Designing a minibinder for a phage nucleotide pyrophosphohydrolase

The starting design is a 75-residue minibinder, two helices joined by a loop, lying along the helices of a nucleotide pyrophosphohydrolase from an unclassified Caudoviricetes phage. All structures and binding outcomes here are computed estimates, and none has been measured.

Target: MSDLSTPSSLLTERLSSFDSFVPYALRTESNPDASLVLHTNVRAFVAAVAASIASAEILDGFKKQLFYGKTANLLTKTSHYTAILEESISILNEGITEDSLGDPVALNPRVLHGLLGFVTEAGELASVLQKGVAGEAVDVVNIQEEVSDAAWYVAIIADELKLDFYQGLTNVVNKLYIRYPEKFTSFLADNRDLVAERAALEVGLEK

Starting binder: MTLEELLELYKELLEEAKDIKDEMEELQEKVEEKGEMTPEDFRELMLLGFEQENTMSKIIGTVAEIQEKIREEKQ

Modelled complex:
Amino acid sequence: MSDLSTPSSLLTERLSSFDSFVPYALRTESNPDASLVLHTNVRAFVAAVAASIASAEILDGFKKQLFYGKTANLLTKTSHYTAILEESISILNEGITEDSLGDPVALNPRVLHGLLGFVTEAGELASVLQKGVAGEAVDVVNIQEEVSDAAWYVAIIADELKLDFYQGLTNVVNKLYIRYPEKFTSFLADNRDLVAERAALEVGLEK
Amino acid sequence: MTLEELLELYKELLEEAKDIKDEMEELQEKVEEKGEMTPEDFRELMLLGFEQENTMSKIIGTVAEIQEKIREEKQ
């Protein structure tokens, strides 16, 4: 018991864990206790999310080609998701006006805030990586900032859903040991025991 | 930002997203006609992919801000 260790407004010591970070993330969360029904134009919001997913799936194709040695289907995957982008953009061009607001959808506002924030920070990282691919020097300080900002939004989600973050990380590690007992191979990536992997992810959660 | 400014930004972002998509389609057609993807084609398509993801994240944020602004002004 020592009040002598109470920190100043600026932290003078490095945070030691994700759990110790969460209260500081919550300190600046806007309206964390407010019960909100998120009013949204469901059509526009769904289209915007679909467009973001489609864009991310195109990037996933590059990831698989670069890091997993999967060279097939990049053009097919890109063509598929650009068609989804076209449809989503067409819906978004219908506009957002007072008359276009749909019925309110009851969504968990803190989870939605964390998910939207995580997605928008990923877009910021994409901008940094785009510069690197174009041959510009990569700003490591900016990368650290954006990755840390993304963790801020993960903290909101974890607090609302009562997730034990390190149990979740442990479960992911064990899922990957099930998938790759020794090391990554493309064969094992494509031939997974989905039941065993799901069971590993469920450890520590009530059924 | 005002609602009018957000709506202008929204329109600009949608035009950008369409332009990037059109460039991706043009590049895909060029690659298909050649029968191969050169390293330069791969790099160009990847740059467009990163640019599109950044644009989409801005669109999502802007949609959310517009809806909140409309709700606030309606009270």

The binder's second helix makes most of the contacts, from Phe42 beside target Phe62 to Gln67 and Ile70 against target loops. The first helix follows the target from Leu75 to Ile96. Each step substitutes binder residues in the parent, the best design so far.

Step 1. What happens with Gln52→His and Ser57→Gly?

Prediction: The variant scores far below the parent and has no reliable pose. In the parent, Gln52 touches target Leu85 and Ser57 touches target Thr120. Glycine may loosen the helix, but the two effects cannot be separated.

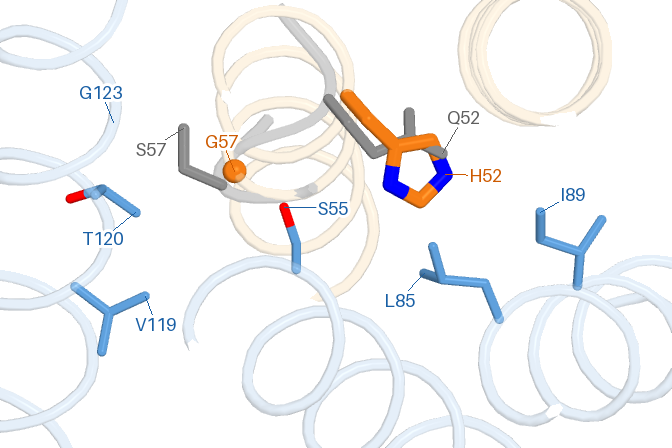
Gln52→His and Ser57→Gly overlaid on the parent's pose near target Leu85 and Thr120, with old side chains gray, new ones orange and target residues blue. Throughout, dashed lines are the polar contacts of just the one model drawn; the text follows the consensus of the predictions, so the two can differ.

Step 2. How does Glu53→Asn fare?

Prediction: Predicted affinity falls. Asparagine still contacts target Leu59 and Ala126 and keeps one hydrogen bond to Ser55, but loses a second, along with the bond to Ala56's backbone. The shorter side chain probably fills this site less well.

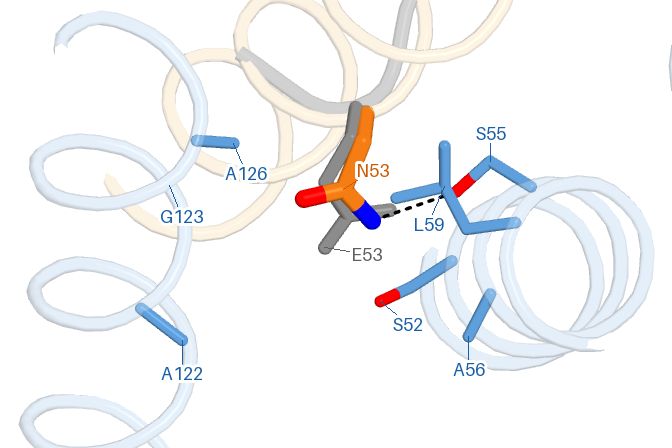
Glu53→Asn among target Ser55, Ala56, Leu59 and Ala126.

Step 3. What follows from Phe42→Leu with Val63→Ala?

Prediction: This is a poorer predicted binder, with an uncertain placement. The parent's Phe42 rests against target Phe62, Gln65, Leu66 and Leu74, and its Val63 against Ile96. Both replacements are smaller, so lost hydrophobic packing is a plausible cause.

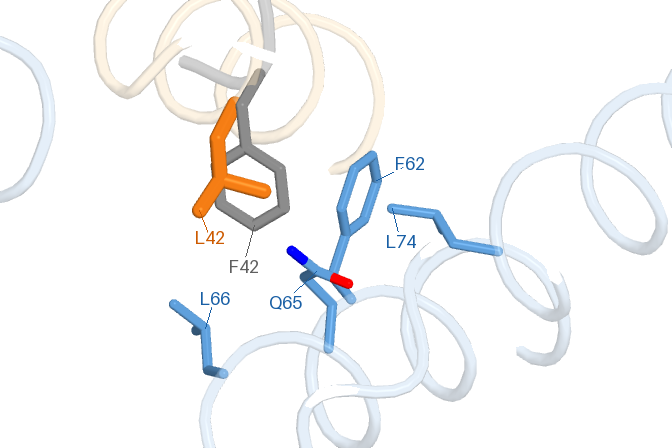
Phe42→Leu beside target Phe62, Gln65, Leu66 and Leu74.

Step 4. What do Gln28→Lys, Gly49→Arg and Glu51→Trp do together?

Prediction: Predicted affinity falls sharply, and no dependable pose emerges. Originally Gln28 meets target Thr78, Glu51 meets Gln130, and Gly49 grazes Ser55 and Leu59. Arginine may not fit where glycine sat, though any of the three could be responsible.

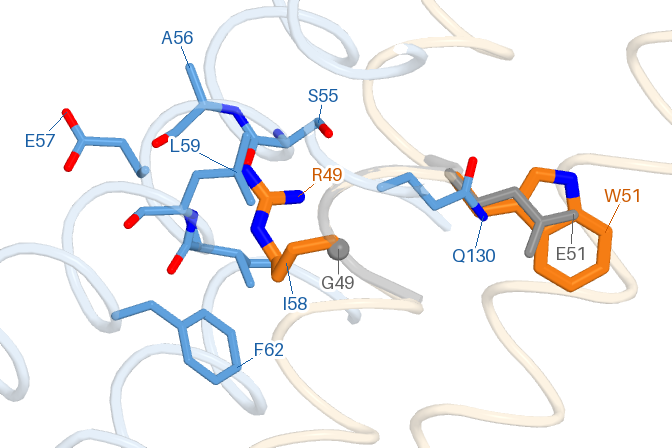
Gly49→Arg and Glu51→Trp overlaid on the parent's pose near target Ser55, Leu59 and Gln130.

Step 5. How does the design respond to Ala64→Val and Arg71→Ile?

Prediction: The pair is predicted to strengthen binding, and the variant becomes the parent. Valine reaches target Phe45, where alanine had no lasting contact, and isoleucine takes over arginine's contact with target His39. Added nonpolar packing may explain the gain, which comes even though binder Glu53 loses its hydrogen bonds to target Ser55.

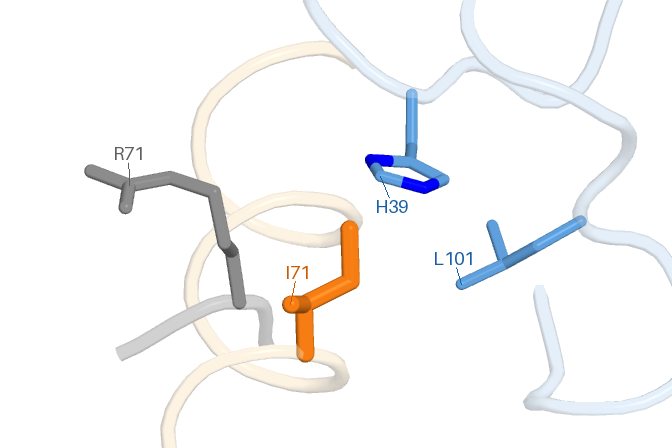
Arg71→Ile near target His39 and Leu101.

Step 6. What is the effect of Phe42→Ile?

Prediction: The variant scores below the parent. Of phenylalanine's four target partners, isoleucine keeps only Phe62, losing Gln65, Leu66 and Leu74. As step 3 also suggests, a smaller aliphatic side chain seems unable to span this patch.

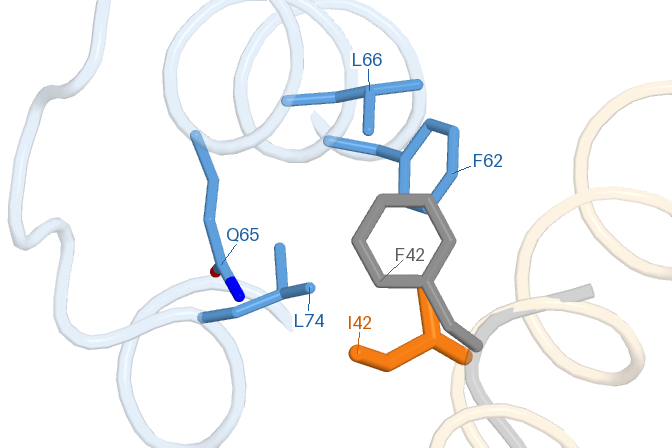
Phe42→Ile beside target Phe62, Gln65, Leu66 and Leu74.

Step 7. Where do Glu25→Tyr and Ile70→His lead?

Prediction: The result is expected to be a much weaker binder. Tyrosine replaces a like-charge approach to target Glu86 with a hydrogen bond and touches Thr82, which looks helpful. Histidine, however, keeps none of isoleucine's contacts with target Ile96, Thr97, Glu98 and Leu101, the likelier source of the drop.

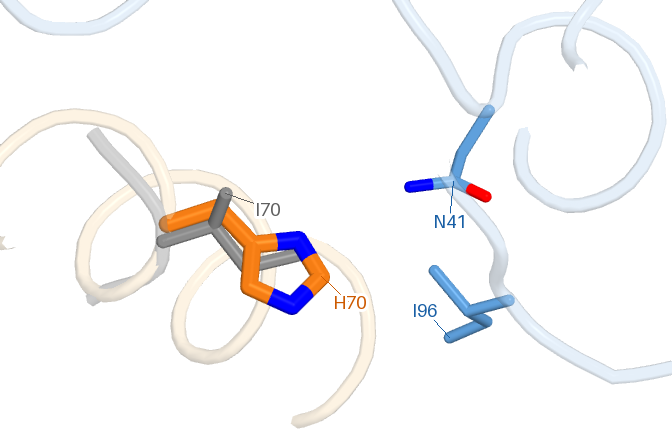
Ile70→His near target Asn41 and Ile96, with the parent overlaid on the new pose.

Step 8. What does Gln67→Asn do?

Prediction: It is predicted to weaken binding. Glutamine hydrogen-bonds to target Thr40 and the backbone of Asn41, and touches Leu101. Asparagine merely touches Thr40, its amide apparently one carbon short of making those bonds.

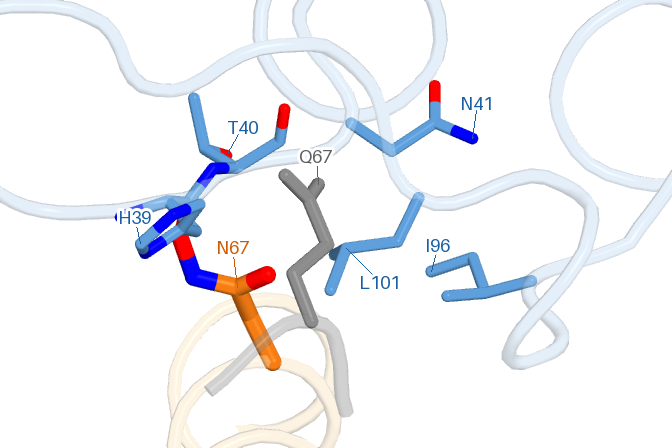
Gln67→Asn near target Thr40, Asn41 and Leu101.

Step 9. How does Glu53→Phe compare?

Prediction: Predicted affinity rises, and Phe53 is carried forward. In the parent, glutamate hydrogen-bonds to target Ser52 and Ala56's backbone. The ring gives up those bonds and settles against Ser55, Ala56, Leu59, Ala122 and Gly123. These mostly small residues plausibly leave a hollow that a ring fills without burying a charge.

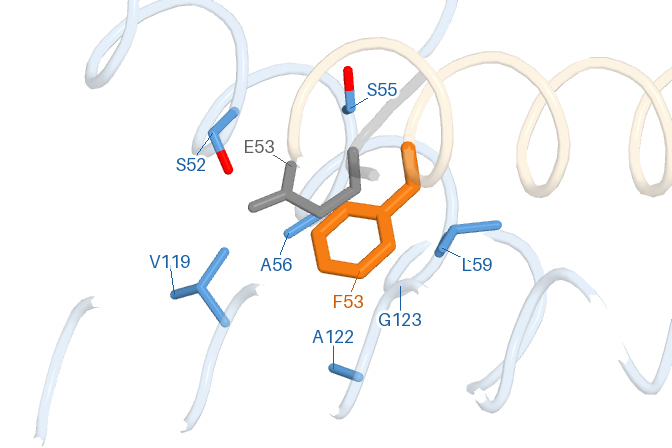
Glu53→Phe among target Ser55, Ala56, Leu59, Ala122 and Gly123.

Step 10. What comes of Gln67→His?

Prediction: The variant is a poorer predicted binder. Histidine touches target His39, Thr40 and Leu101 but makes neither of glutamine's hydrogen bonds. Together with step 8, this suggests that those bonds matter more than bulk here.

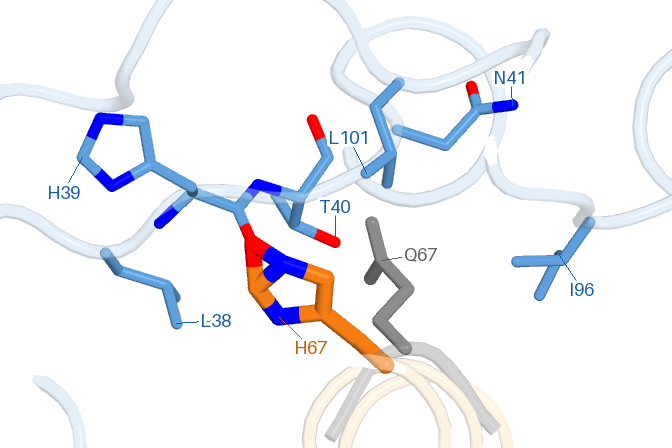
Gln67→His near target His39, Thr40, Asn41 and Leu101.

Step 11. What happens when Lys21→Asn, Arg43→His and Ile66→Glu are combined?

Prediction: The combination scores far below the parent. Asparagine gives up lysine's packing against target Thr82, Leu85 and Glu86, and glutamate only brushes Ile96, which isoleucine had covered. These losses presumably outweigh histidine's new hydrogen bond to the backbone of target Val133.

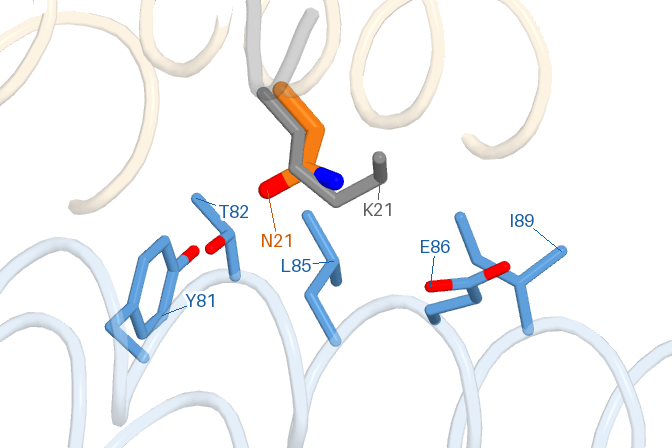
Lys21→Asn near target Thr82, Leu85 and Glu86.

Step 12. How do Tyr10→Asp and Glu51→Asp fare?

Prediction: Predicted affinity falls. Tyrosine lies against target Leu92 and Ile96 and hydrogen-bonds to Leu92's backbone, whereas Asp10 holds no steady contact. Binder Asp51 gains a hydrogen bond to target Gln130, apparently too little to compensate.

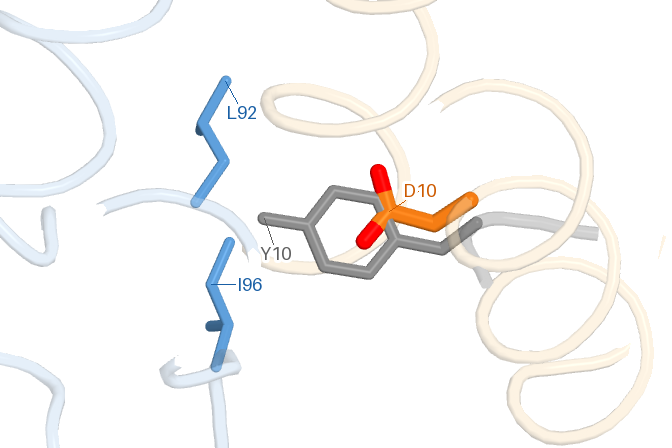
Tyr10→Asp near target Leu92 and Ile96.

Step 13. What is the effect of Gln28→Asn?

Prediction: The variant scores about level with the parent and is not kept. Asparagine retains the contact with target Thr78, and adds packing and a backbone hydrogen bond with Leu75. The contacts do not explain why this brings no gain.

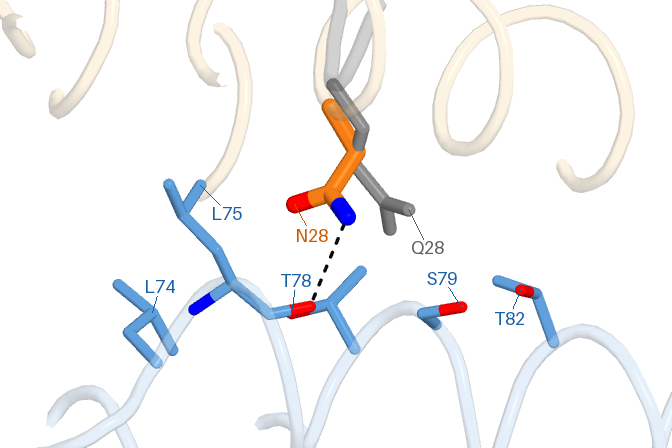
Gln28→Asn near target Leu75 and Thr78.

Step 14. What results from Leu14→Ile with Phe53→Leu?

Prediction: This design is expected to be a weaker binder. Ile14 keeps target Leu92 but loses Asn93. Leu53 shifts toward target Ser52 and Val119, leaving the ring's partners Ala56, Leu59, Ala122 and Gly123. A less filled hollow would fit the earlier steps, though either substitution could contribute.

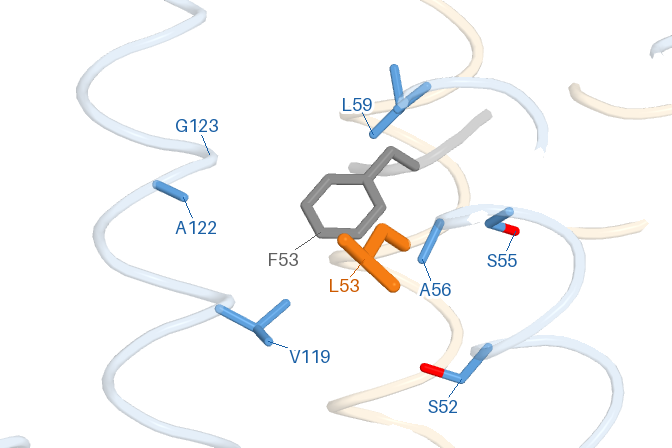
Phe53→Leu among target Ser52, Ser55, Leu59, Val119 and Gly123.

Step 15. What about Gln28→Asn together with Val31→Ala?

Prediction: Predicted affinity is essentially unchanged, so the parent stays. Asn28 repeats its contacts from step 13, while alanine, like valine before it, only skims target Leu75. Binder position 31 seems to contribute little.

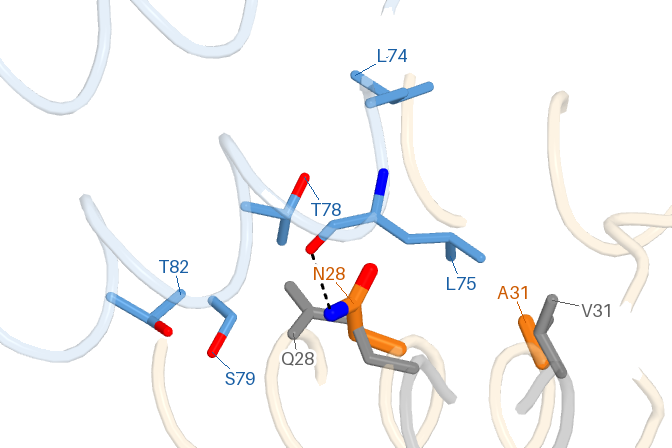
Gln28→Asn and Val31→Ala near target Leu75 and Thr78.

Step 16. What do Leu47→Ile, Phe50→Leu and Met56→Trp do together?

Prediction: The variant is a better predicted binder, and all three are kept. Ile47 adds target Gln130 and Ala134 to the existing Val133 contact. Leu50 retains target Leu59, Ala126 and Leu129 and adds Gln130. Trp56 keeps target Ala51, Leu85 and Ile89, trading Ser52 for Leu92. Broader nonpolar coverage may be the reason, but no single substitution can be credited.

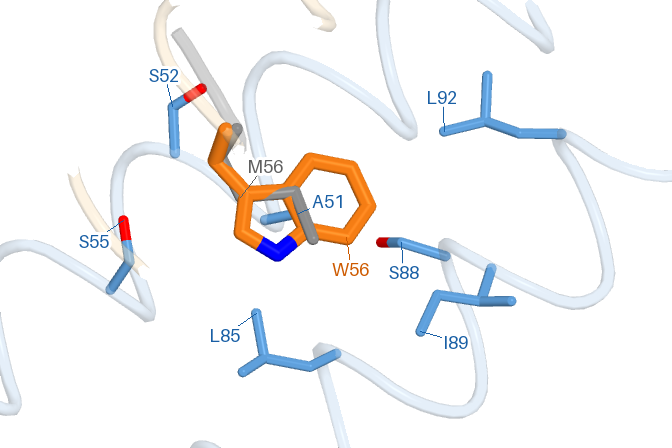
Met56→Trp among target Ala51, Leu85, Ile89 and Leu92.

The best design overall carries Leu47→Ile, Phe50→Leu, Glu53→Phe, Met56→Trp, Ala64→Val and Arg71→Ile. Its interface is modelled with confidence, and it is expected to be a much stronger binder than the start.

Final binder: MTLEELLELYKELLEEAKDIKDEMEELQEKVEEKGEMTPEDFRELMILGLEQFNTWSKIIGTVVEIQEKIIEEKQ

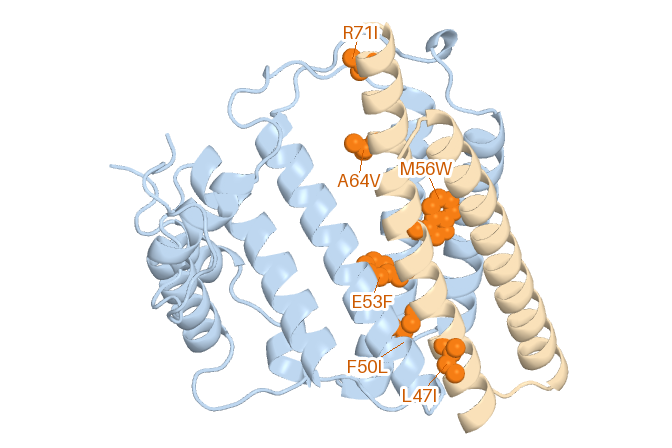
The final complex, with the target pale blue, the binder pale orange and side chains that differ from the start as orange spheres.

Against this target, the predictions favor a largely hydrophobic second helix with a precise polar anchor. Single substitutions give the clearest evidence: phenylalanine at binder position 42 to span the target's Phe62 patch, phenylalanine at 53 between target Ala56 and Gly123, and glutamine at 67 to bond with target Thr40 and Asn41.

Less certainly, because they changed in groups, the predictions favor aliphatic side chains at binder positions 47, 50, 64 and 71, and tryptophan at 56. They also support keeping binder Tyr10, Ile66 and Ile70 around target Ile96, and Lys21, which in the final model forms a salt bridge with target Glu86. Binder positions 28 and 31 tolerate the smaller residues tried.

The changes to avoid are shrinking the aromatic anchors, replacing Gln67 with residues that miss its bonds, and putting polar or charged side chains in place of those covering target Ile96. Arginine at binder position 49 and glycine at 57 are also suspect, although neither was tried alone.